# Designing a minibinder against N-formylglutamate amidohydrolase

The target is N-formylglutamate amidohydrolase from Marinilabiliaceae.

Target sequence: MVKLFLSCEHGGHQLPPHYQHLFVGSREVLESHRGWDIGALPLFHALNRLPVHFSLYSEVSRLLVDLNRSLHKRSLFSDYTKGLSDEMKRKILNEFYFPFRSTFAKKVEEVVDNKHEVFHVSVHSFTPILNGEVRNADIGLLFNPSHAREKEMALKWKAVLNEKCPYLKVRFNYPYLGKTDGHVAPLRQIFGKAYSGIELEMNNKHAEKVKVMNDILLSYRILIDSM

Starting binder sequence: MNPGQRDLAEFLKGFRARLDPGEEPFVRDLILVSIEAAERGNVDRARRLYLQLELYMSLYPEDIRRLREAYERFARASQ

Computed backbone of the complex, before any changes:
Amino acid sequence: MVKLFLSCEHGGHQLPPHYQHLFVGSREVLESHRGWDIGALPLFHALNRLPVHFSLYSEVSRLLVDLNRSLHKRSLFSDYTKGLSDEMKRKILNEFYFPFRSTFAKKVEEVVDNKHEVFHVSVHSFTPILNGEVRNADIGLLFNPSHAREKEMALKWKAVLNEKCPYLKVRFNYPYLGKTDGHVAPLRQIFGKAYSGIELEMNNKHAEKVKVMNDILLSYRILIDSM
Amino acid sequence: MNPGQRDLAEFLKGFRARLDPGEEPFVRDLILVSIEAAERGNVDRARRLYLQLELYMSLYPEDIRRLREAYERFARASQ
């Protein structure tokens, strides 16, 4: 049986009061696409109208600690936090990173230990222009092409989106590769064939467009009904 | 419990006892369920939990080698 999981790692740009001093004069950056995935949390909530097995989101700014990066990555901490002592970094990890990652992995473990499959959608958004480069897509479906189940699901989902939402340009592994580091990558390694994860990337030009989010929800409903 | 199950469980109990209770609550909880899996001989679950611990143990490089050795003995004994 396939159990449905949702996550949204960068759903807000909040800072706890005791870390706000690290970001003095940086409100504009925190509120920009550098501080969070604009529009991703509303999209996550739209998908979460369906009775998924488990869902988890965070509104803590990625500039404090990036929940979509592994512990060994340089970009785990931003320019605002990378200079902190190891003790302070470990405190941030215990407050935000480990609760998120461990809670999610524990739920996946329970499902896999009971001999069920997991289909995980990690909800993200991307800026339409980055470093002067226009990103020509409305939706990215990020998956590992060497993972047969993820490839199957990504192909089916794109077909549904093309049929039901022809006004949306859907691309595979754009603007980022689905096989690279993120929350999904270690779950693939740990759980093998029992786990499939797709990162859903919405162009944040659609961040306030309820119709686009409802159409993505319809496509997700059709996809999971075919499972 | 076979010697591999005992060795892994004993290492994990010792490692957990060395962790600061206030600083590492989620790693400590992961270790508790790992001890349970090792004691029950649930090889598939113990393997998945070991892989999760290995990711966290990037913060504890001195202990990662010992954990790996204890897990390998457990895995061989469970074949």

All structures and effects on binding described here come from a structure prediction model, not from laboratory measurements.

## Helix 3 and the loop before helix 2

What happens with phenylalanine in place of Leu49, in the binder's helix 3? The change is predicted to be neutral. Leu49 has no steady contact with the target, whereas the ring rests against target Glu109. Elsewhere, gains and losses may cancel: binder Phe26 shifts from target Ser102 to Asn94, and binder Leu55 reaches target Ile190, but binder Tyr56 loses its hydrogen bond to Ser102 and binder Leu59 leaves target Phe98. The starting design remains the baseline, the best so far, against which each mutant is compared.

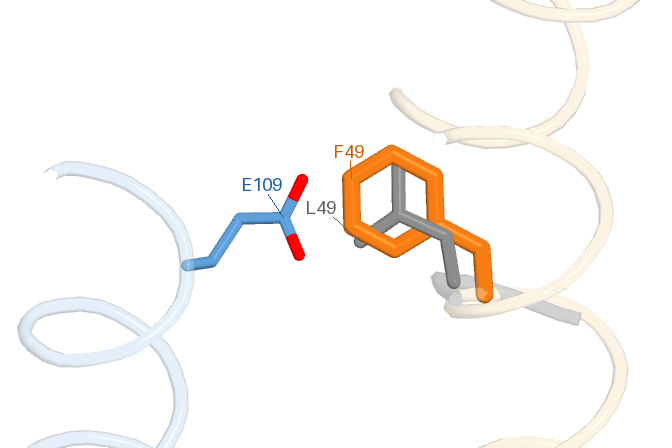
Phenylalanine in place of Leu49 beside target Glu109, with the old side chain gray, the new one orange and the target's residues blue. Each close-up shows one of several predicted models, with close polar atoms joined by dashes; the discussion ignores those that don't recur across predictions.

How does the binder fare with valine in place of Glu23, in the loop, and tyrosine in place of Arg48, in helix 3? Predicted affinity decreases sharply. In the baseline, the backbone of Glu23 hydrogen-bonds to target Asn94, while Arg48 forms salt bridges with target Glu109 and Asp113 and lies against the target's Val112, Ile190 and Phe191. The mutant cannot be placed reliably on the target. Losing those salt bridges is a plausible cause, but the two changes cannot be separated.

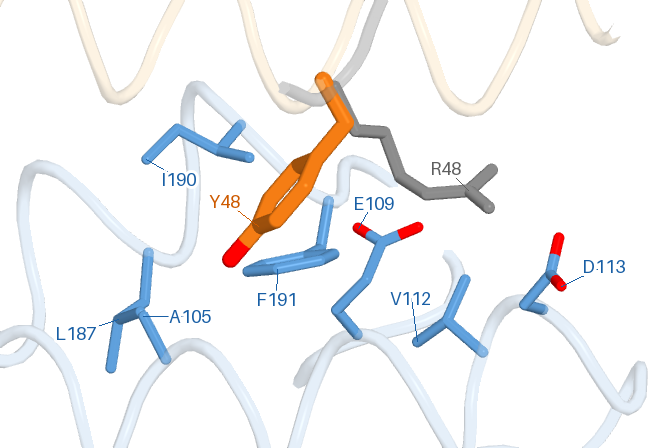
Tyrosine in place of Arg48, overlaid on the baseline's pose, near target Glu109, Val112, Asp113, Ile190 and Phe191.

What about lysine in place of Glu24, in the same binder loop? This is a large predicted loss. Glu24 forms a salt bridge with target Arg90, and with lysine no dependable binding arrangement emerges. Reversing the charge probably turns attraction into repulsion.

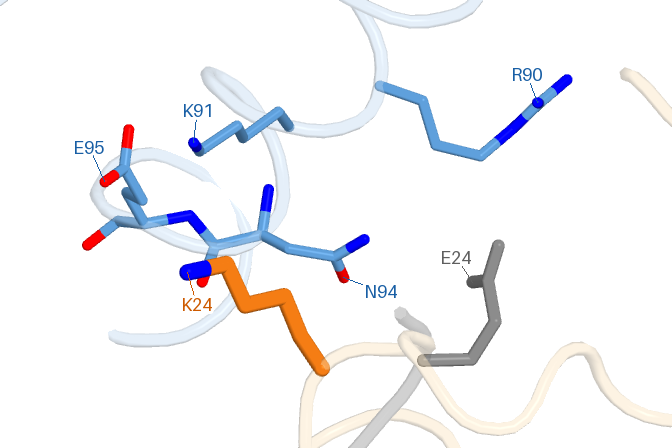
Lysine in place of Glu24, overlaid on the baseline's pose, with target Arg90, Lys91, Asn94 and Glu95.

Suppose helix 3 carries phenylalanine in place of Arg48 and tyrosine in place of Gln52: what follows? The mutant is expected to be a much weaker binder, and its position on the target is uncertain. Both original residues touch target Ile190, which might seem a suitable partner for aromatic rings. Neither ring, however, can replace the arginine's salt bridges. Lost charge, added bulk or both could be responsible.

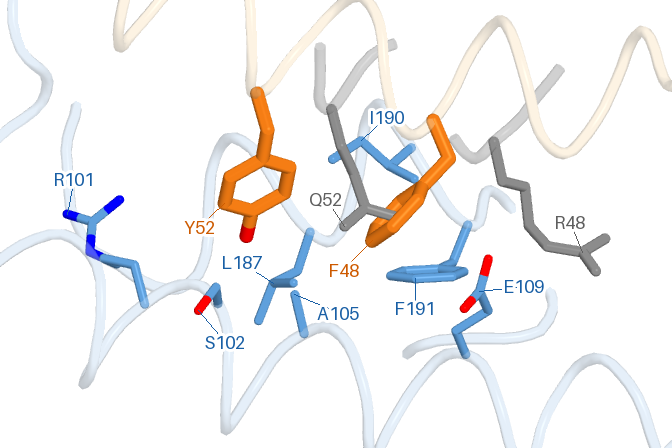
Phenylalanine in place of Arg48 and tyrosine in place of Gln52, near target Ala105, Glu109, Ile190 and Phe191.

## The start of helix 2 and the charged contacts

What does lysine in place of Pro25 do, at the start of the binder's helix 2? It is predicted to be deleterious. Pro25 has no consistent target contact, and the mutant yields no trustworthy complex, so contacts do not explain the result.

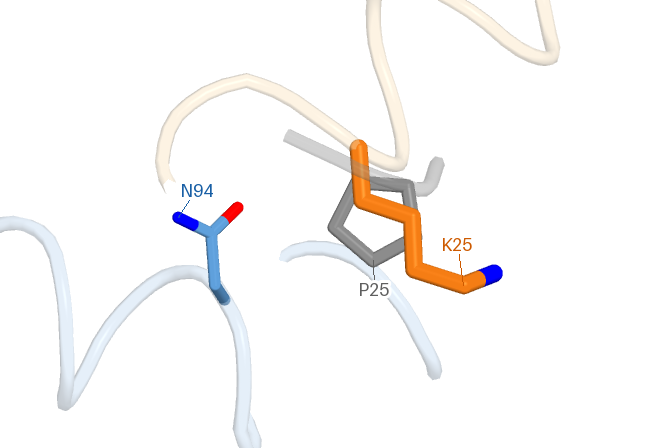
Lysine in place of Pro25, with target Asn94.

And glutamine in place of Arg45, in the binder's helix 3? Predicted affinity decreases. Arg45 lies against target Glu109 and Asp113, forming a salt bridge with the former, whereas the mutant has no well-defined placement. Glutamine is polar but shorter and uncharged, which suggests that this acidic patch prefers a positive partner.

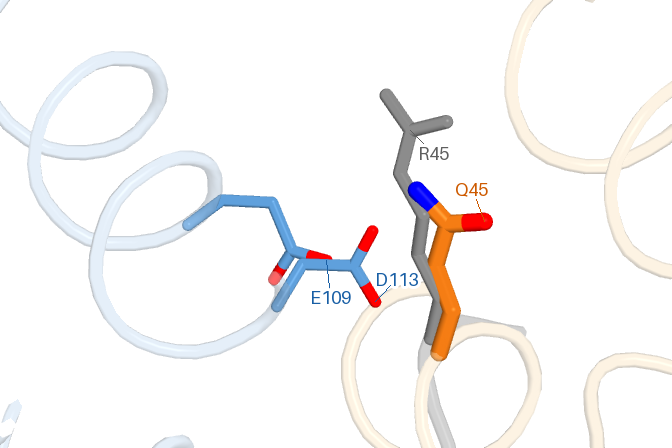
Glutamine in place of Arg45, with target Glu109 and Asp113.

What comes of aspartate in place of Glu24, back in the binder's loop? The result is a predicted gain, and this mutant becomes the baseline. Aspartate keeps the salt bridge to target Arg90 with a side chain one carbon shorter, and binder Leu59 now meets target Leu71. The shorter link may let the binder settle more favorably while preserving the charge pairing that lysine removes.

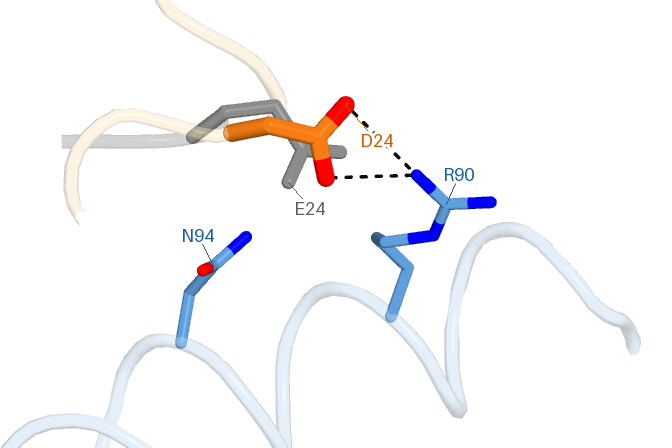
Aspartate in place of Glu24, with target Arg90 and Asn94.

## Helices 3 and 4, and loop position 23

How does proline in place of Asp63, in the binder's helix 4, affect binding? It brings a predicted loss. Neither residue has a steady target contact, yet the baseline's hydrogen bond from binder Gln52 to target Glu109 disappears, as does the contact between binder Leu59 and target Leu71. Proline restricts the backbone and lacks an amide hydrogen, so it may disturb the interface indirectly.

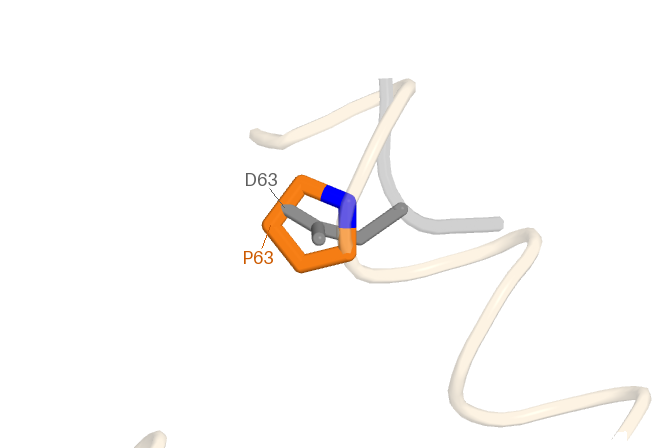
Proline in place of Asp63, with no target residue near enough to be drawn.

What should we expect from arginine in place of Gln52 with phenylalanine in place of Tyr56, both in helix 3? The pair is predicted to be deleterious. Arg52 turns the hydrogen bond with target Glu109 into a salt bridge and reaches target Ala105. Phe56 keeps target Phe98 and adds Leu71, but lacks the hydroxyl that bonds to target Ser102. Although the backbone of binder Leu59 gains a hydrogen bond to target Arg90, binder Arg45 and Arg48 both lose their salt bridges to Glu109, and Arg48 leaves target Val112. The arginines may be competing for one carboxylate, though the missing hydroxyl could also matter.

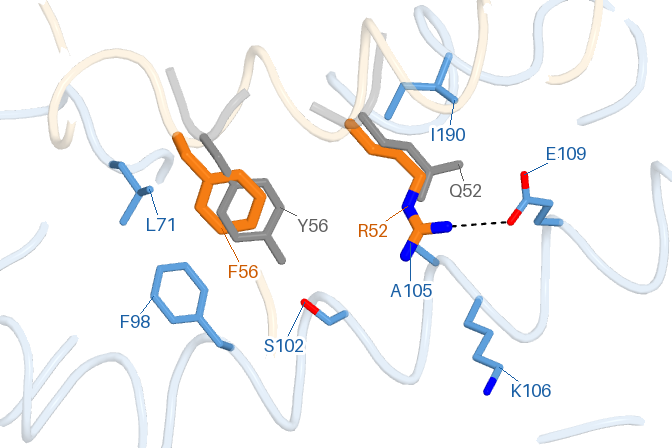
Arginine in place of Gln52 and phenylalanine in place of Tyr56, near target Leu71, Phe98, Ser102, Ala105 and Glu109.

Where do serine in place of Glu23, in the loop, and glutamine in place of Leu55, in helix 3, take the design? Predicted affinity increases, and both changes enter the baseline. Ser23 retains the hydrogen bond to target Asn94, which uses the backbone and so needs no glutamate. Gln55 rests on target Pro186, as the leucine does before the change. These unchanged contacts do not explain the gain, and neither change can take the credit alone.

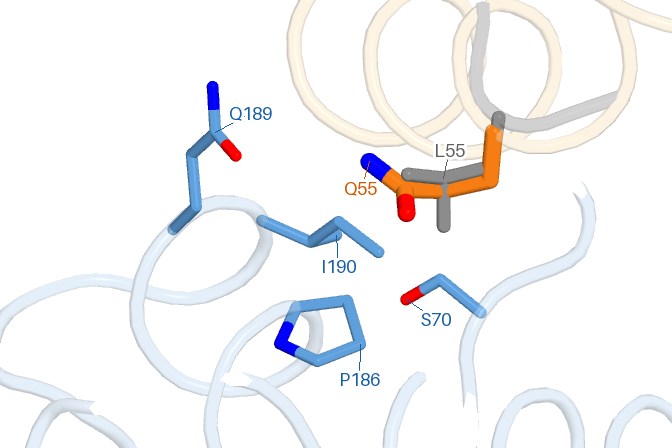
Glutamine in place of Leu55, with target Ser70, Pro186, Gln189 and Ile190.

What if helix 3 now has methionine in place of Arg47 and methionine in place of Gln55? This mutant is expected to be a far weaker binder. Arg47 only grazes target Ile190, and Met47 has no steady contact, while Met55 keeps target Pro186 and adds Ile190. The contacts offer little explanation. Exchanging two polar side chains for hydrophobic ones may be unfavorable here, but their separate effects are unknown.

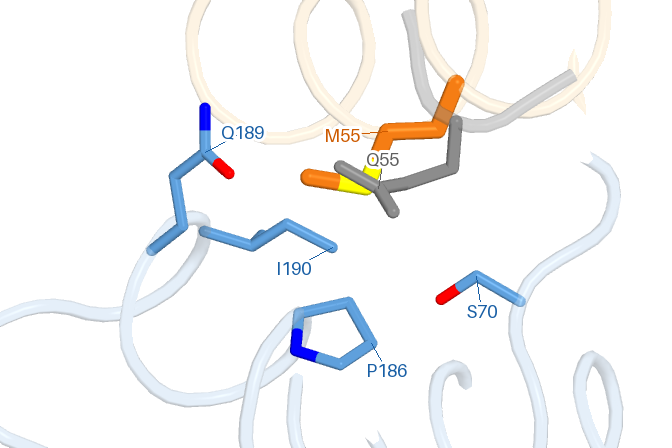
Methionine in place of Gln55, with target Ser70, Pro186, Gln189 and Ile190.

## Facing the target's Arg90, Asn94 and Phe98

What is the effect of isoleucine in place of Phe26, in the binder's helix 2? A large predicted loss follows. Isoleucine still touches target Phe98 and Pro99 and adds Ser102, and binder Tyr56 reaches target Leu71. Farther away, binder Arg45 loses its packing against target Glu109 and the salt bridge it now makes with Asp113, while binder Arg48 leaves target Val112. A smaller, branched side chain may seat the binder differently from a flat ring, with consequences across the interface.

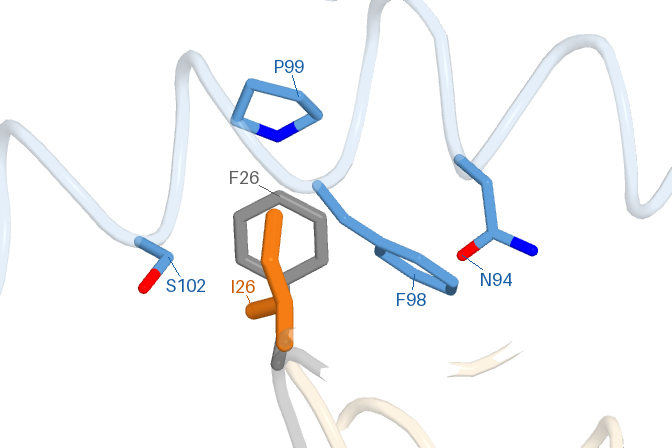
Isoleucine in place of Phe26, with target Asn94, Phe98, Pro99 and Ser102.

How about tryptophan in place of Ser23, in the binder's loop? It is predicted to be strongly deleterious. The ring lies against target Arg90, but the backbone hydrogen bond to target Asn94 is gone. Binder Gln55 gains contact with target Ile190, while binder Arg45 stops packing against target Glu109. Glutamate and serine both allow the backbone bond, so tryptophan's bulk probably displaces the loop.

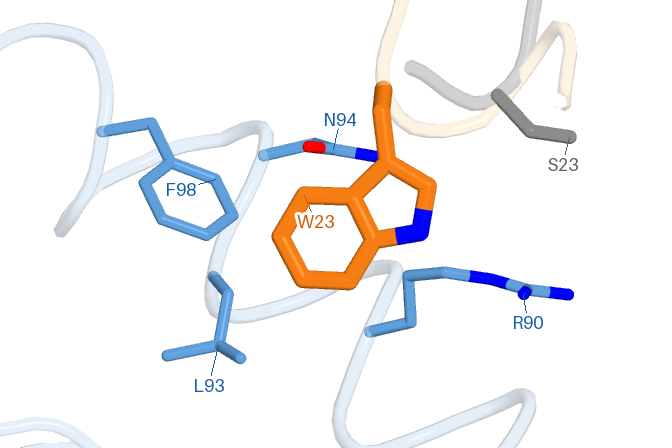
Tryptophan in place of Ser23, with target Arg90, Leu93, Asn94 and Phe98.

One position along, what does phenylalanine in place of Asp24 bring? Predicted affinity decreases greatly. The ring contacts target Arg90 and Phe98 but cannot form aspartate's salt bridge. Binder Tyr56 also loses its hydrogen bond to target Ser102, and binder Leu59 parts from Phe98. Together with the glutamate and lysine results, this suggests that position 24 needs a negative charge.

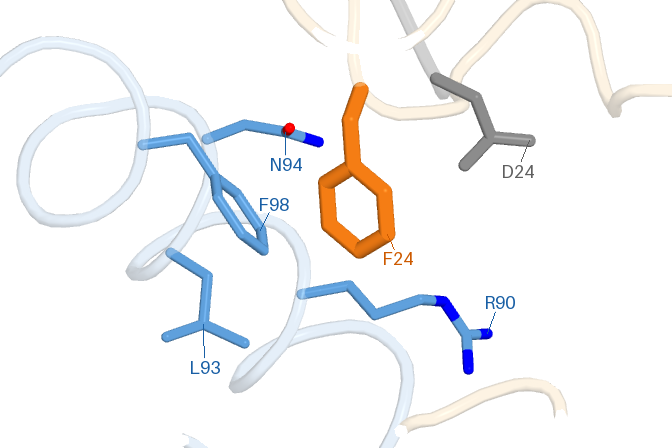
Phenylalanine in place of Asp24, with target Arg90, Leu93, Asn94 and Phe98.

## Around the target's Glu109 and Asn94

What does phenylalanine in place of Leu49 do in helix 3 of the present baseline? Here it is predicted to be beneficial, and it is carried forward. The ring again supplies a contact with target Glu109 that leucine lacks. Binder Phe26 gains target Asn94 and binder Leu59 gains target Leu93, although Glu109 loses its packing with binder Arg45 and its hydrogen bond with binder Gln52. The same change is neutral in the starting design, so its value appears to depend on the changes adopted since.

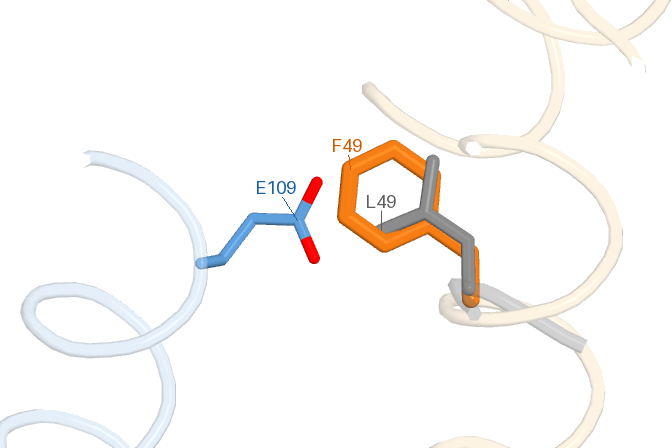
Phenylalanine in place of Leu49, with target Glu109.

And how does this baseline respond to lysine in place of Pro25, in helix 2? The mutant is expected to be a stronger binder and becomes the baseline. Proline just brushes target Asn94, and lysine makes no steady contact. Binder Arg48 leaves target Ile190, and binder Tyr56 loses its hydrogen bond to target Ser102, so contacts do not account for the gain. Since this change is a predicted loss in the starting design, the surrounding sequence evidently matters.

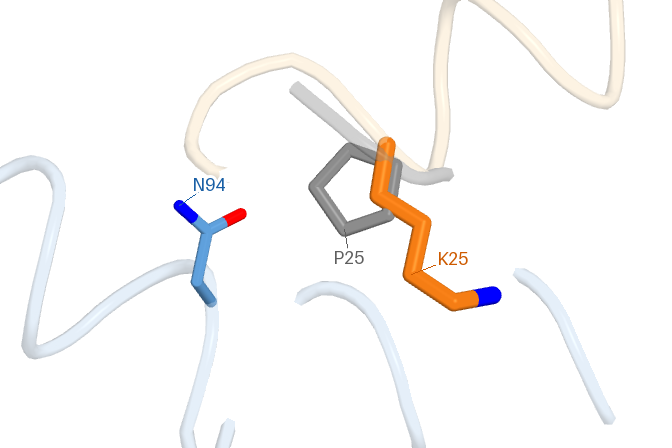
Lysine in place of Pro25, with target Asn94.

What happens with lysine in place of Arg48, in the binder's helix 3? The predicted loss is large. Arginine forms salt bridges with target Glu109 and Asp113 and nestles against target Val112 and Phe191, whereas lysine merely skims Val112, Asp113 and Ile190. Binder Tyr56 gains contacts with target Leu71 and Ser102, but binder Phe26 and Arg45 lose their packing against target Asn94 and Asp113, respectively. Charge alone seems insufficient: arginine's longer reach and broad guanidinium group probably let it engage both acids.

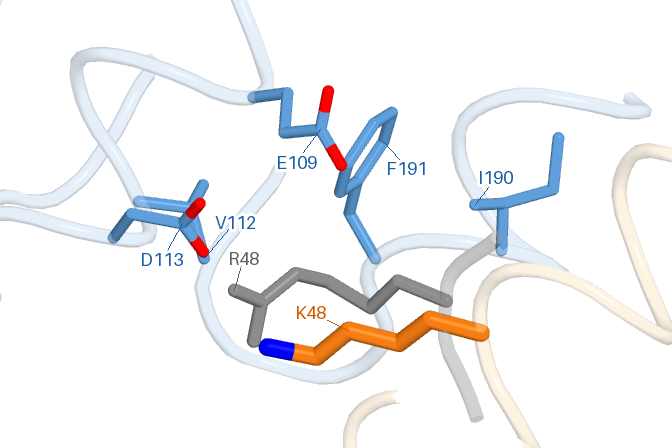
Lysine in place of Arg48, with target Glu109, Val112, Asp113, Ile190 and Phe191.

## The whole interface

Which design is best overall? It carries serine in place of Glu23, aspartate in place of Glu24, lysine in place of Pro25, phenylalanine in place of Leu49 and glutamine in place of Leu55. Its interface is confidently modelled, and it is expected to be a much stronger binder than the starting design.

Final binder sequence: MNPGQRDLAEFLKGFRARLDPGSDKFVRDLILVSIEAAERGNVDRARRFYLQLEQYMSLYPEDIRRLREAYERFARASQ

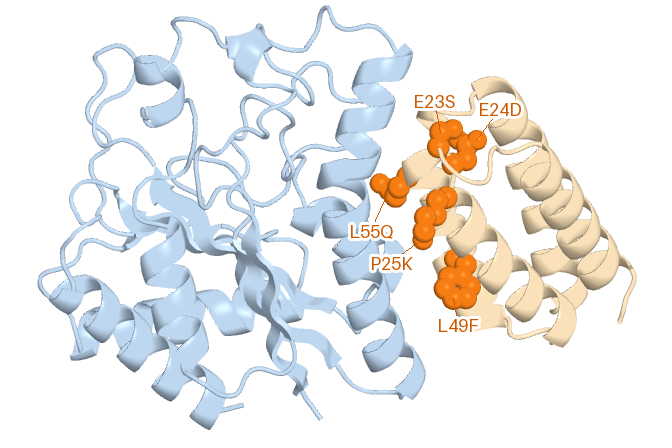
The final complex, with the target pale blue, the binder pale orange and the side chains that differ from the start as orange spheres.

What, then, does this target want? At one end of the interface, the predictions favor an acid at binder position 24, preferably aspartate, facing target Arg90. They also favor a residue at 23, such as serine, that permits the backbone bond to target Asn94, and phenylalanine at 26 against target Phe98 and Pro99.

At the other end, they favor arginines at binder positions 45 and 48, paired with target Glu109 and Asp113. Between the ends, binder Leu51 and Gln52 cover target Ile190, binder Gln55 meets target Pro186, and binder Tyr56 and Leu59 lie against target Phe98. The binder's Phe49 and Lys25 are favored only alongside other changes.

The predictions argue against removing those paired charges, substituting lysine at 48 or isoleucine at 26, placing bulky rings at 23 or 24, and putting proline at 63. Extra packing generally fails to make up for a lost salt bridge or backbone hydrogen bond in these models.